# Design review: a helical minibinder for Bradyrhizobium gamma-glutamylcyclotransferase

The surface under study on Bradyrhizobium gamma-glutamylcyclotransferase consisted of exposed strands bordered by helices and loops, mixing nonpolar and charged side chains. A 63-residue, three-helix binder lay across it. Every structure and binding effect described here, however reasonable it looks, was computed and not measured.

Target sequence: MRWTRFDQGCDRGRANSVDWFFFENGNGYSFSMAERVTVFFYGLFMDPEGLEAKGLRPANVRQAYIERFALRLGDRATLLADPDGRVYGTTATLTHGELDRLFSGPSVAAYRPEPVLVQFANGTAELALCFNLPTISQAKTTNPSYAADLRAVARKMGLPESYVASIGKQGVRAMAPSRDAGSAS

Starting binder: DLEEILEIVKGLNDKSPEEKLDIFRELLNEYWVSNEITKEERRKAEKLSTAIAFFIQEQMKEQ

Predicted structure:
Amino acid sequence: MRWTRFDQGCDRGRANSVDWFFFENGNGYSFSMAERVTVFFYGLFMDPEGLEAKGLRPANVRQAYIERFALRLGDRATLLADPDGRVYGTTATLTHGELDRLFSGPSVAAYRPEPVLVQFANGTAELALCFNLPTISQAKTTNPSYAADLRAVARKMGLPESYVASIGKQGVRAMAPSRDAGSAS
Amino acid sequence: DLEEILEIVKGLNDKSPEEKLDIFRELLNEYWVSNEITKEERRKAEKLSTAIAFFIQEQMKEQ
Repeated sequence: MRWTRFDQGCDRGRANSVDWFFFENGNGYSFSMAERVTVFFYGLFMDPEGLEAKGLRPANVRQAYIERFALRLGDRATLLADPDGRVYGTTATLTHGELDRLFSGPSVAAYRPEPVLVQFANGTAELALCFNLPTISQAKTTNPSYAADLRAVARKMGLPESYVASIGKQGVRAMAPSRDAGSAS
Repeated sequence: DLEEILEIVKGLNDKSPEEKLDIFRELLNEYWVSNEITKEERRKAEKLSTAIAFFIQEQMKEQ
């Protein structure tokens, strides 16, 4: 099935080559909702108070996880593909404008959006945006001070204690693999 | 370009939703590695990623 291109400006009224894709409307999704998006956070931005301190208004904050990824803690946190991995975090809704502001700082400007399938404790799943570093920029392997900060935020957000405890210990996950499926770490 | 990535993924009729998502991410990462990205291009990628997410989510409901 081909996506239908829909030439209509976003909320800002600037439509210079902006390409909105027309979708089938079987479930109530609409272009007005494309102004707000669900984002999966796995780092310090999981904490809505930190986002609010930056002038953002995150909404619908929920615990979530994604399969087949592992957390990499170098100078900055990112996710790498890992067929046996799971990453816990939170989802929140933000506007595209808020995301531009959040990722405009020099320390986070290298993050790039991608879609991920997030899972919730009630058994439902949704697609969300996730912001990660490009593979080539992910040379660092550990960050003990960031791991400590991340454990504190993860605990505050109510992520599973086994996951929280593992954050500091998996700072070198690529070197201490959970072997093939069935590793009961 | 980003729109070519979307068209490739839409043409993967024999792939599961999860496989389409993985392929999209691989192509997108390759795009980021080989290109310098403006703020406008990042915003376009957000919209394209949202469109792909919606497309895949609709496919999953049909299962």

Each step made substitutions in the template, meaning the best binder up to that point, and was judged against it.

## 1. Position 29

Changing asparagine 29 to lysine was predicted to be neutral. The asparagine, in helix 2, had hydrogen-bonded to target Thr135, whereas lysine only grazed target Pro134. New contacts elsewhere may have offset the loss, and the template stood.

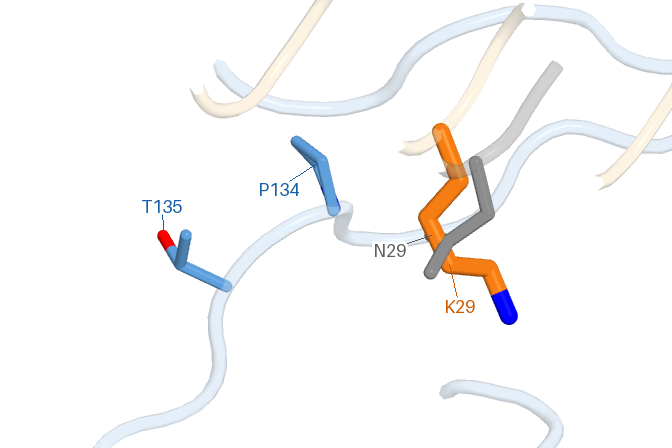
Asparagine 29 to lysine near target Pro134 and Thr135, with the old side chain gray, the new one orange and target residues blue. Here and below, any dashes link polar atoms that lie close in one sampled model; the text counts only contacts that most of the models share.

## 2. Positions 43, 49, 51 and 55

Arginine 43 to glutamine, serine 49 to asparagine, alanine 51 to glutamate and phenylalanine 55 to tyrosine were together expected to leave affinity unchanged. Asn49 gained a hydrogen bond to the target's Pro113 backbone, but Gln43 gave up a salt bridge to target Asp100 and Tyr55 left target Trp3. These helix 3 changes possibly cancelled out, and none was kept.

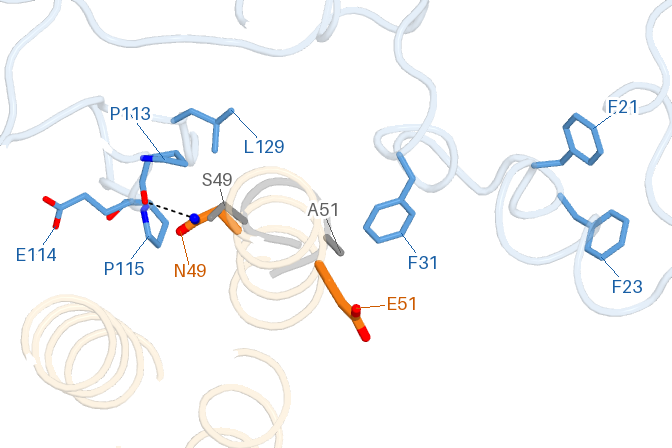
Serine 49 to asparagine and alanine 51 to glutamate, with target Phe21, Pro113, Glu114 and Leu129.

## 3. Positions 13, 21, 43 and 55

Combining asparagine 13 to serine, leucine 21 to glutamate, arginine 43 to lysine and phenylalanine 55 to tyrosine was predicted to be strongly deleterious. No reliable complex could be modelled, and the set was dropped. Binder Leu21 had rested against target Pro115, Val116, Leu117 and Leu127, so a charge on that nonpolar patch was a plausible but unisolated cause.

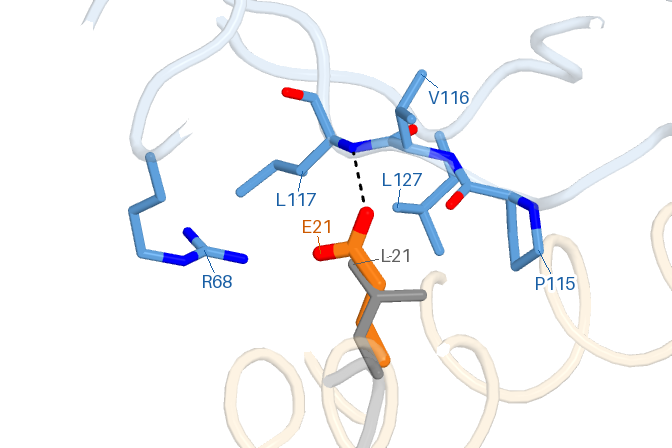
Leucine 21 to glutamate beside target Pro115, Val116, Leu117 and Leu127.

## 4. Position 44

For lysine 44 to leucine, the prediction was neutral. This helix 3 lysine had no lasting target partner and leucine merely brushed target Arg5, so the added hydrophobicity apparently had little to bury against. The template retained lysine.

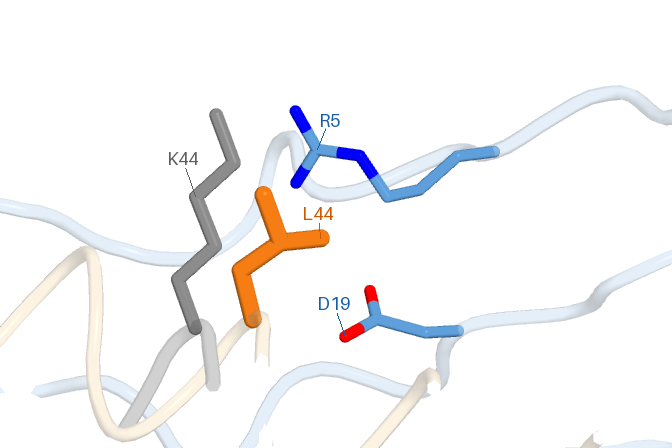
Lysine 44 to leucine near target Arg5 and Asp19.

## 5. Position 55

Phenylalanine 55 to glutamate was expected to make little difference to affinity. The ring's contact with target Trp3 disappeared and glutamate found no replacement, suggesting that this contact contributed little. The substitution was not adopted.

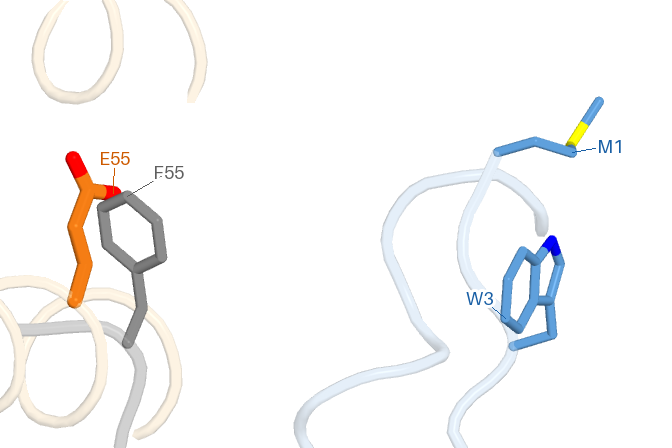
Phenylalanine 55 to glutamate near target Met1 and Trp3.

## 6. Position 32

Tryptophan 32 to tyrosine was expected to enhance affinity greatly. Tryptophan had leaned on target Arg112. Tyrosine kept that contact, reached target Pro113 and Pro134, and hydrogen-bonded to the Pro113 backbone. A slimmer ring with a hydroxyl probably fitted here better, offering the prolines a flat face and the backbone a polar partner. This became the template.

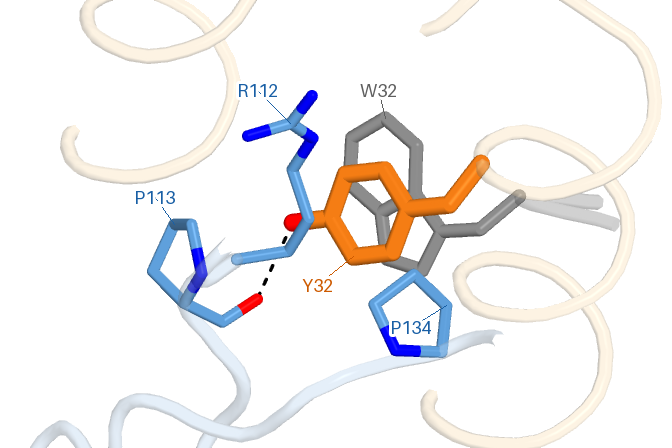
Tryptophan 32 to tyrosine among target Arg112, Pro113 and Pro134.

## 7. Positions 45, 52, 58 and 62

A large drop in affinity was predicted for alanine 45 to valine, isoleucine 52 to valine, glutamate 58 to aspartate and glutamate 62 to histidine. These positions had little target contact before or after. The binder shifted and its Ser49 left target Glu114 and Pro115, but the contacts did not explain so large an effect. The set was discarded.

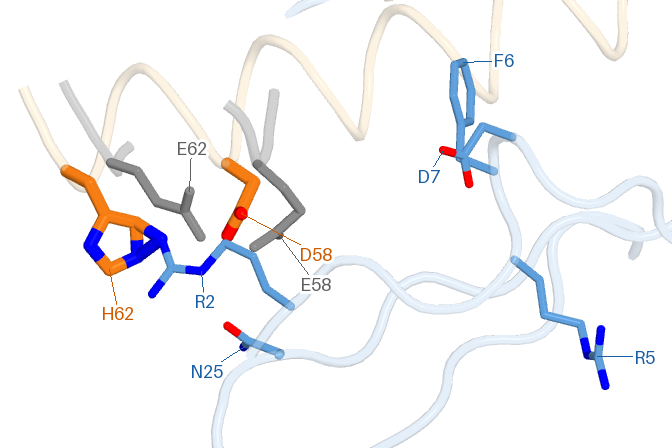
Glutamate 62 to histidine and glutamate 58 to aspartate, with target Arg2, Arg5, Phe6 and Asp7.

## 8. Position 42

Arginine 42 to leucine came out neutral in the prediction. Arginine had hydrogen-bonded to the backbone of target Phe103 and Ala109, but sat near the like charge of target Arg112. Leucine lay against target Arg112 and Pro113, perhaps balancing the lost bonds with relief from repulsion. Arginine stayed.

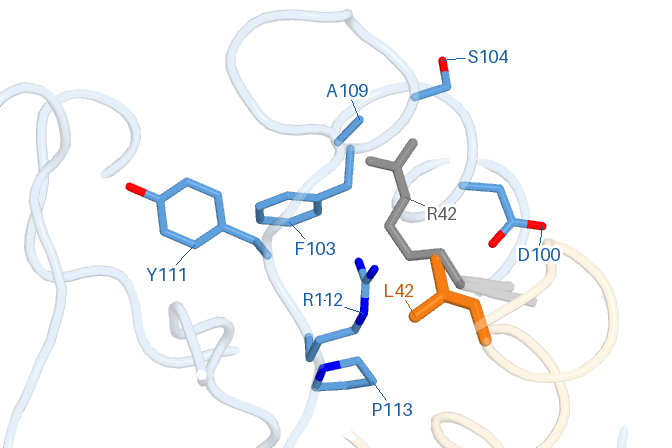
Arginine 42 to leucine, with target Phe103, Ala109, Arg112 and Pro113.

## 9. Positions 10, 29, 42 and 46

Lysine 10 to glycine, asparagine 29 to serine, arginine 42 to lysine and glutamate 46 to aspartate were jointly predicted to be highly deleterious. Lys42 lost the bond to target Ala109, Asp46 no longer reached target Leu99 or Phe131, and binder Tyr32 lost its packing against target Pro113. Glycine can also destabilize a helix. No single cause could be separated, and the template stood.

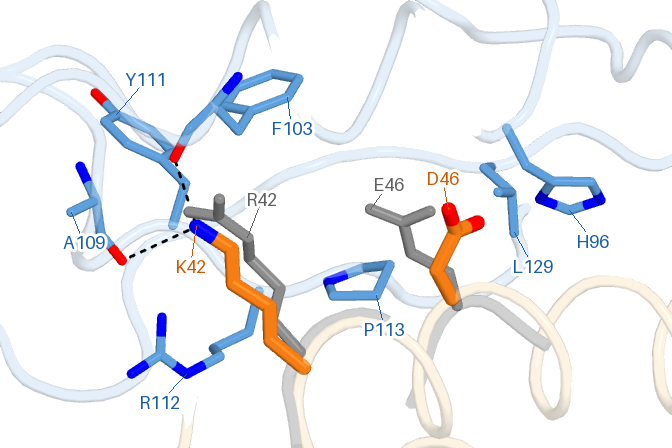
Arginine 42 to lysine and glutamate 46 to aspartate, with target His96, Phe103, Arg112 and Pro113.

## 10. Position 46

Glutamate 46 to threonine was predicted to be beneficial. Glutamate had hydrogen-bonded to target His96, but placed its charge beside target Asp100 and among nonpolar residues. Threonine made only light contacts, while binder Arg42 gained a salt bridge to target Asp100 and a hydrogen bond to target Ser104. Removing the negative charge, which aspartate had retained, probably helped. Thr46 entered the template.

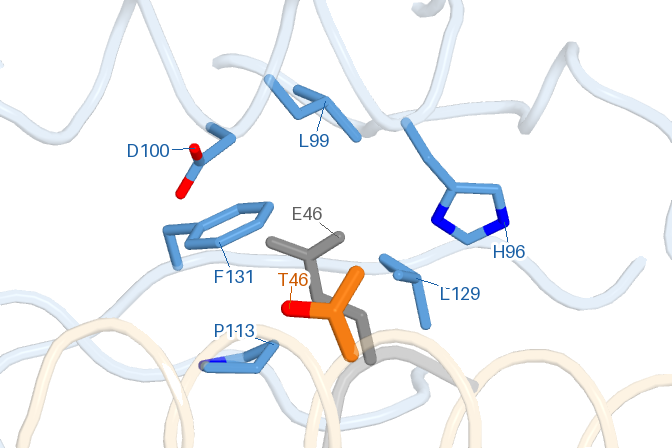
Glutamate 46 to threonine, with target His96, Leu99, Asp100 and Phe131.

## 11. Positions 6, 22, 28 and 55

Leucine 6 to phenylalanine, aspartate 22 to glutamate, leucine 28 to histidine and phenylalanine 55 to leucine were expected to reduce affinity sharply. Glu22 preserved the salt bridge to target Arg68. His28, however, left target Glu114 and bonded to the target's Pro113 backbone, while binder Tyr32 lost its hold there. Competition for that site was one possible explanation. The set was rejected.

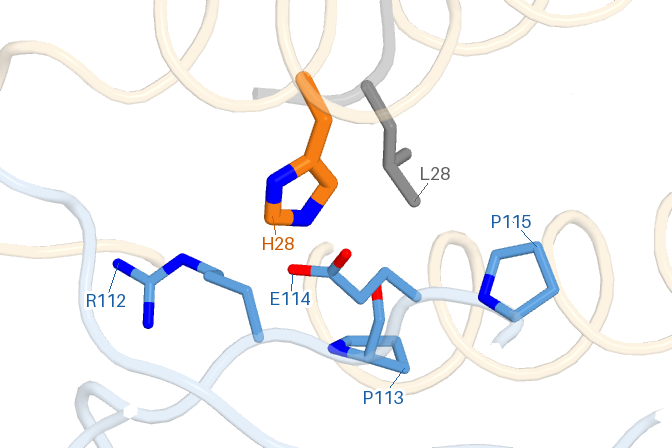
Leucine 28 to histidine along target Arg112 to Pro115.

## 12. Position 32

With tyrosine 32 to leucine, the predicted effect was severely deleterious. Leucine touched only target Arg112, forfeiting both prolines and the backbone hydrogen bond. Together with the tryptophan result, this suggested that the site needed tyrosine's shape and hydroxyl more than hydrophobicity alone. Tyrosine remained.

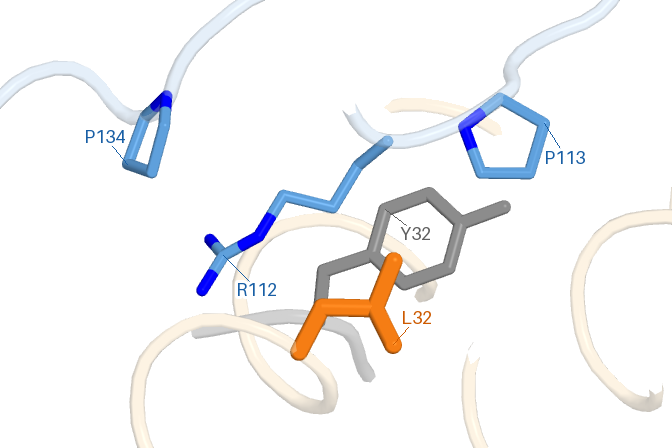
Tyrosine 32 to leucine among target Arg112, Pro113 and Pro134.

## 13. Positions 3, 36, 50 and 52

Glutamate 3 to leucine, glutamate 36 to aspartate, threonine 50 to alanine and isoleucine 52 to phenylalanine were together expected to enhance affinity. Positions 3 and 36 had no stable target partners before or after, and Ala50 kept target Val37 while losing target His96. Phe52 reached target Pro115, which isoleucine had not held. That ring-to-proline contact may have helped, although it was never tested alone. All four joined the template.

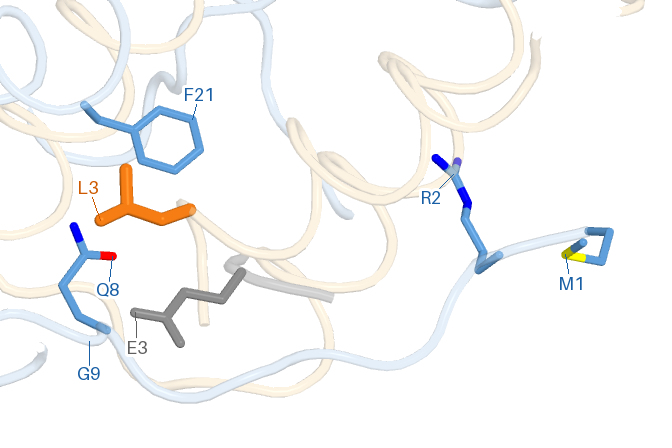
Glutamate 3 to leucine, with target Met1, Arg2 and Phe21.

## 14. Positions 2, 7, 31 and 49

The prediction for leucine 2 to arginine, glutamate 7 to alanine, tyrosine 31 to arginine and serine 49 to alanine was strongly deleterious. Arg2 gained contact with target Trp3, Ala49 still met target Leu129, and the other two stayed clear. Yet binder Leu28 left target Glu114 and binder Tyr32 left target Pro113, suggesting an indirect disturbance of helix 2. Nothing was carried forward.

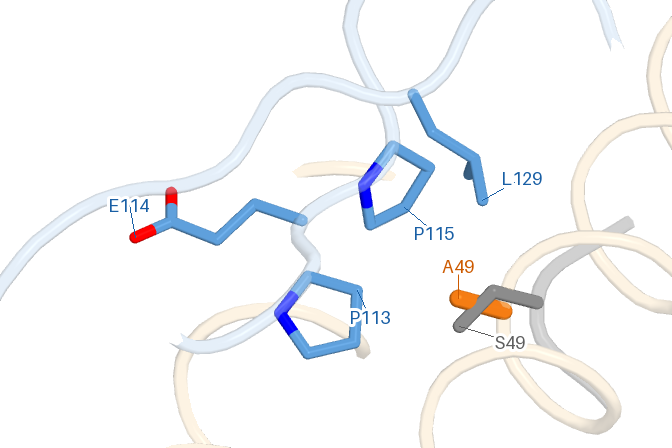
Serine 49 to alanine, with target Pro113, Glu114, Pro115 and Leu129.

## 15. Position 7

Glutamate 7 to aspartate was predicted to be neutral. Neither acid engaged the target from this helix 1 position, and the charge was conserved. The template kept glutamate.

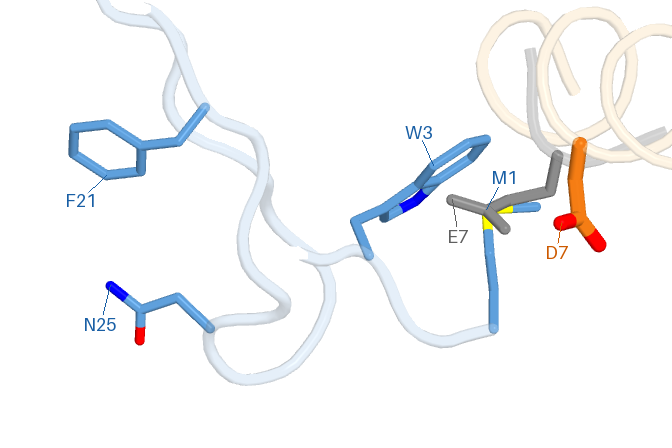
Glutamate 7 to aspartate, with target Met1, Trp3, Phe21 and Asn25.

## 16. Position 21

Leucine 21 to phenylalanine was expected to reduce affinity substantially. The ring kept target Pro115 and Leu127 and added target Val116, but the binder moved, losing packing between its Arg25 and target Glu114 and between its Ser49 and target Leu129. The larger side chain probably disturbed the surrounding fit, and leucine was retained.

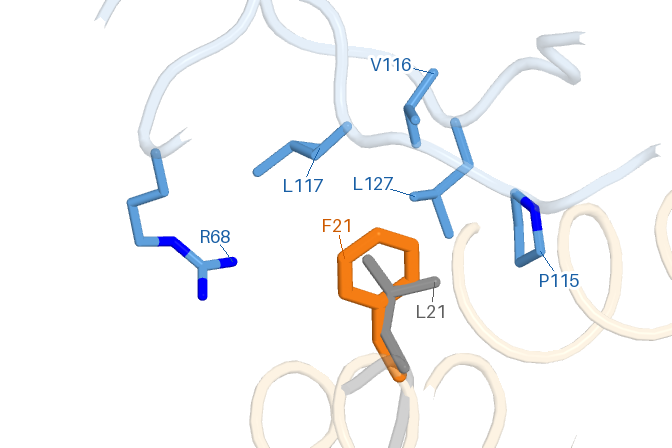
Leucine 21 to phenylalanine beside target Pro115, Val116 and Leu127.

## 17. Position 28

Leucine 28 to phenylalanine was predicted to be deleterious. Leucine had rested against target Glu114, whereas phenylalanine found no consistent partner, and binder Tyr32 lost its packing against target Pro113. As with histidine, a ring here seemed to unsettle the neighboring tyrosine. The template was unchanged.

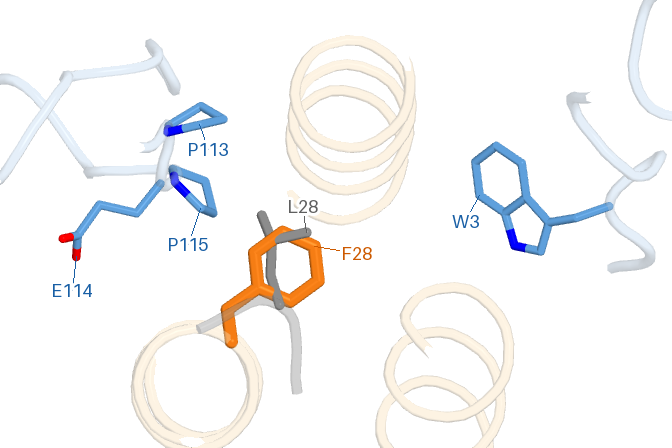
Leucine 28 to phenylalanine, with target Pro113, Glu114 and Pro115.

## What the target wanted

The best design came from step 13 and carried Leu3, Tyr32, Asp36, Thr46, Ala50 and Phe52. Its interface was modelled with confidence, and its predicted binding far exceeded that of the starting binder.

Final binder: DLLEILEIVKGLNDKSPEEKLDIFRELLNEYYVSNDITKEERRKATKLSAAFAFFIQEQMKEQ

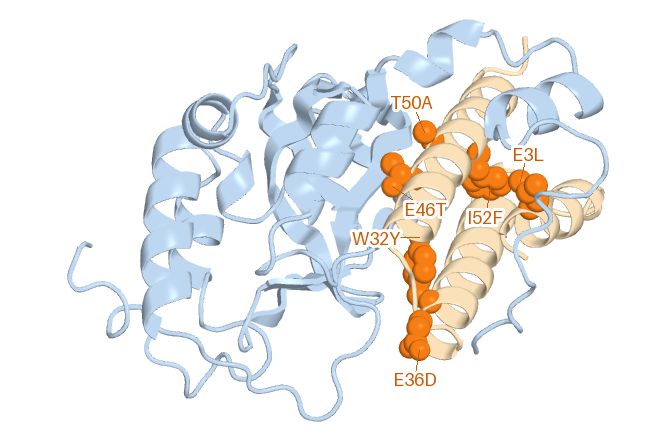
The final complex, with the target pale blue, the binder pale orange and side chains differing from the start as orange spheres.

The predictions favored a close fit of helices 2 and 3 along target Arg112 to Leu117 and the neighboring Leu127 and Leu129. The clearest preference was for tyrosine at binder position 32, contacting target Pro113 and Pro134 and bonding to the Pro113 backbone. Leucine suited binder positions 21 and 28, and a small, uncharged side chain suited 46. Binder Phe52 against target Pro115 was promising but unproven.

Salt bridges joined binder Asp22 to target Arg68, binder Arg25 to target Glu114, and binder Arg42 and Arg43 to target Asp100, although their individual value was not established. Binder positions 7, 29, 42, 44 and 55 each tolerated a single substitution.

The predictions argued against rings at binder position 21 or 28, tryptophan or leucine at 32, an acid at 46 and, less certainly, a charge at 21. The most frequent warning sign was any change that loosened binder Tyr32 from target Pro113.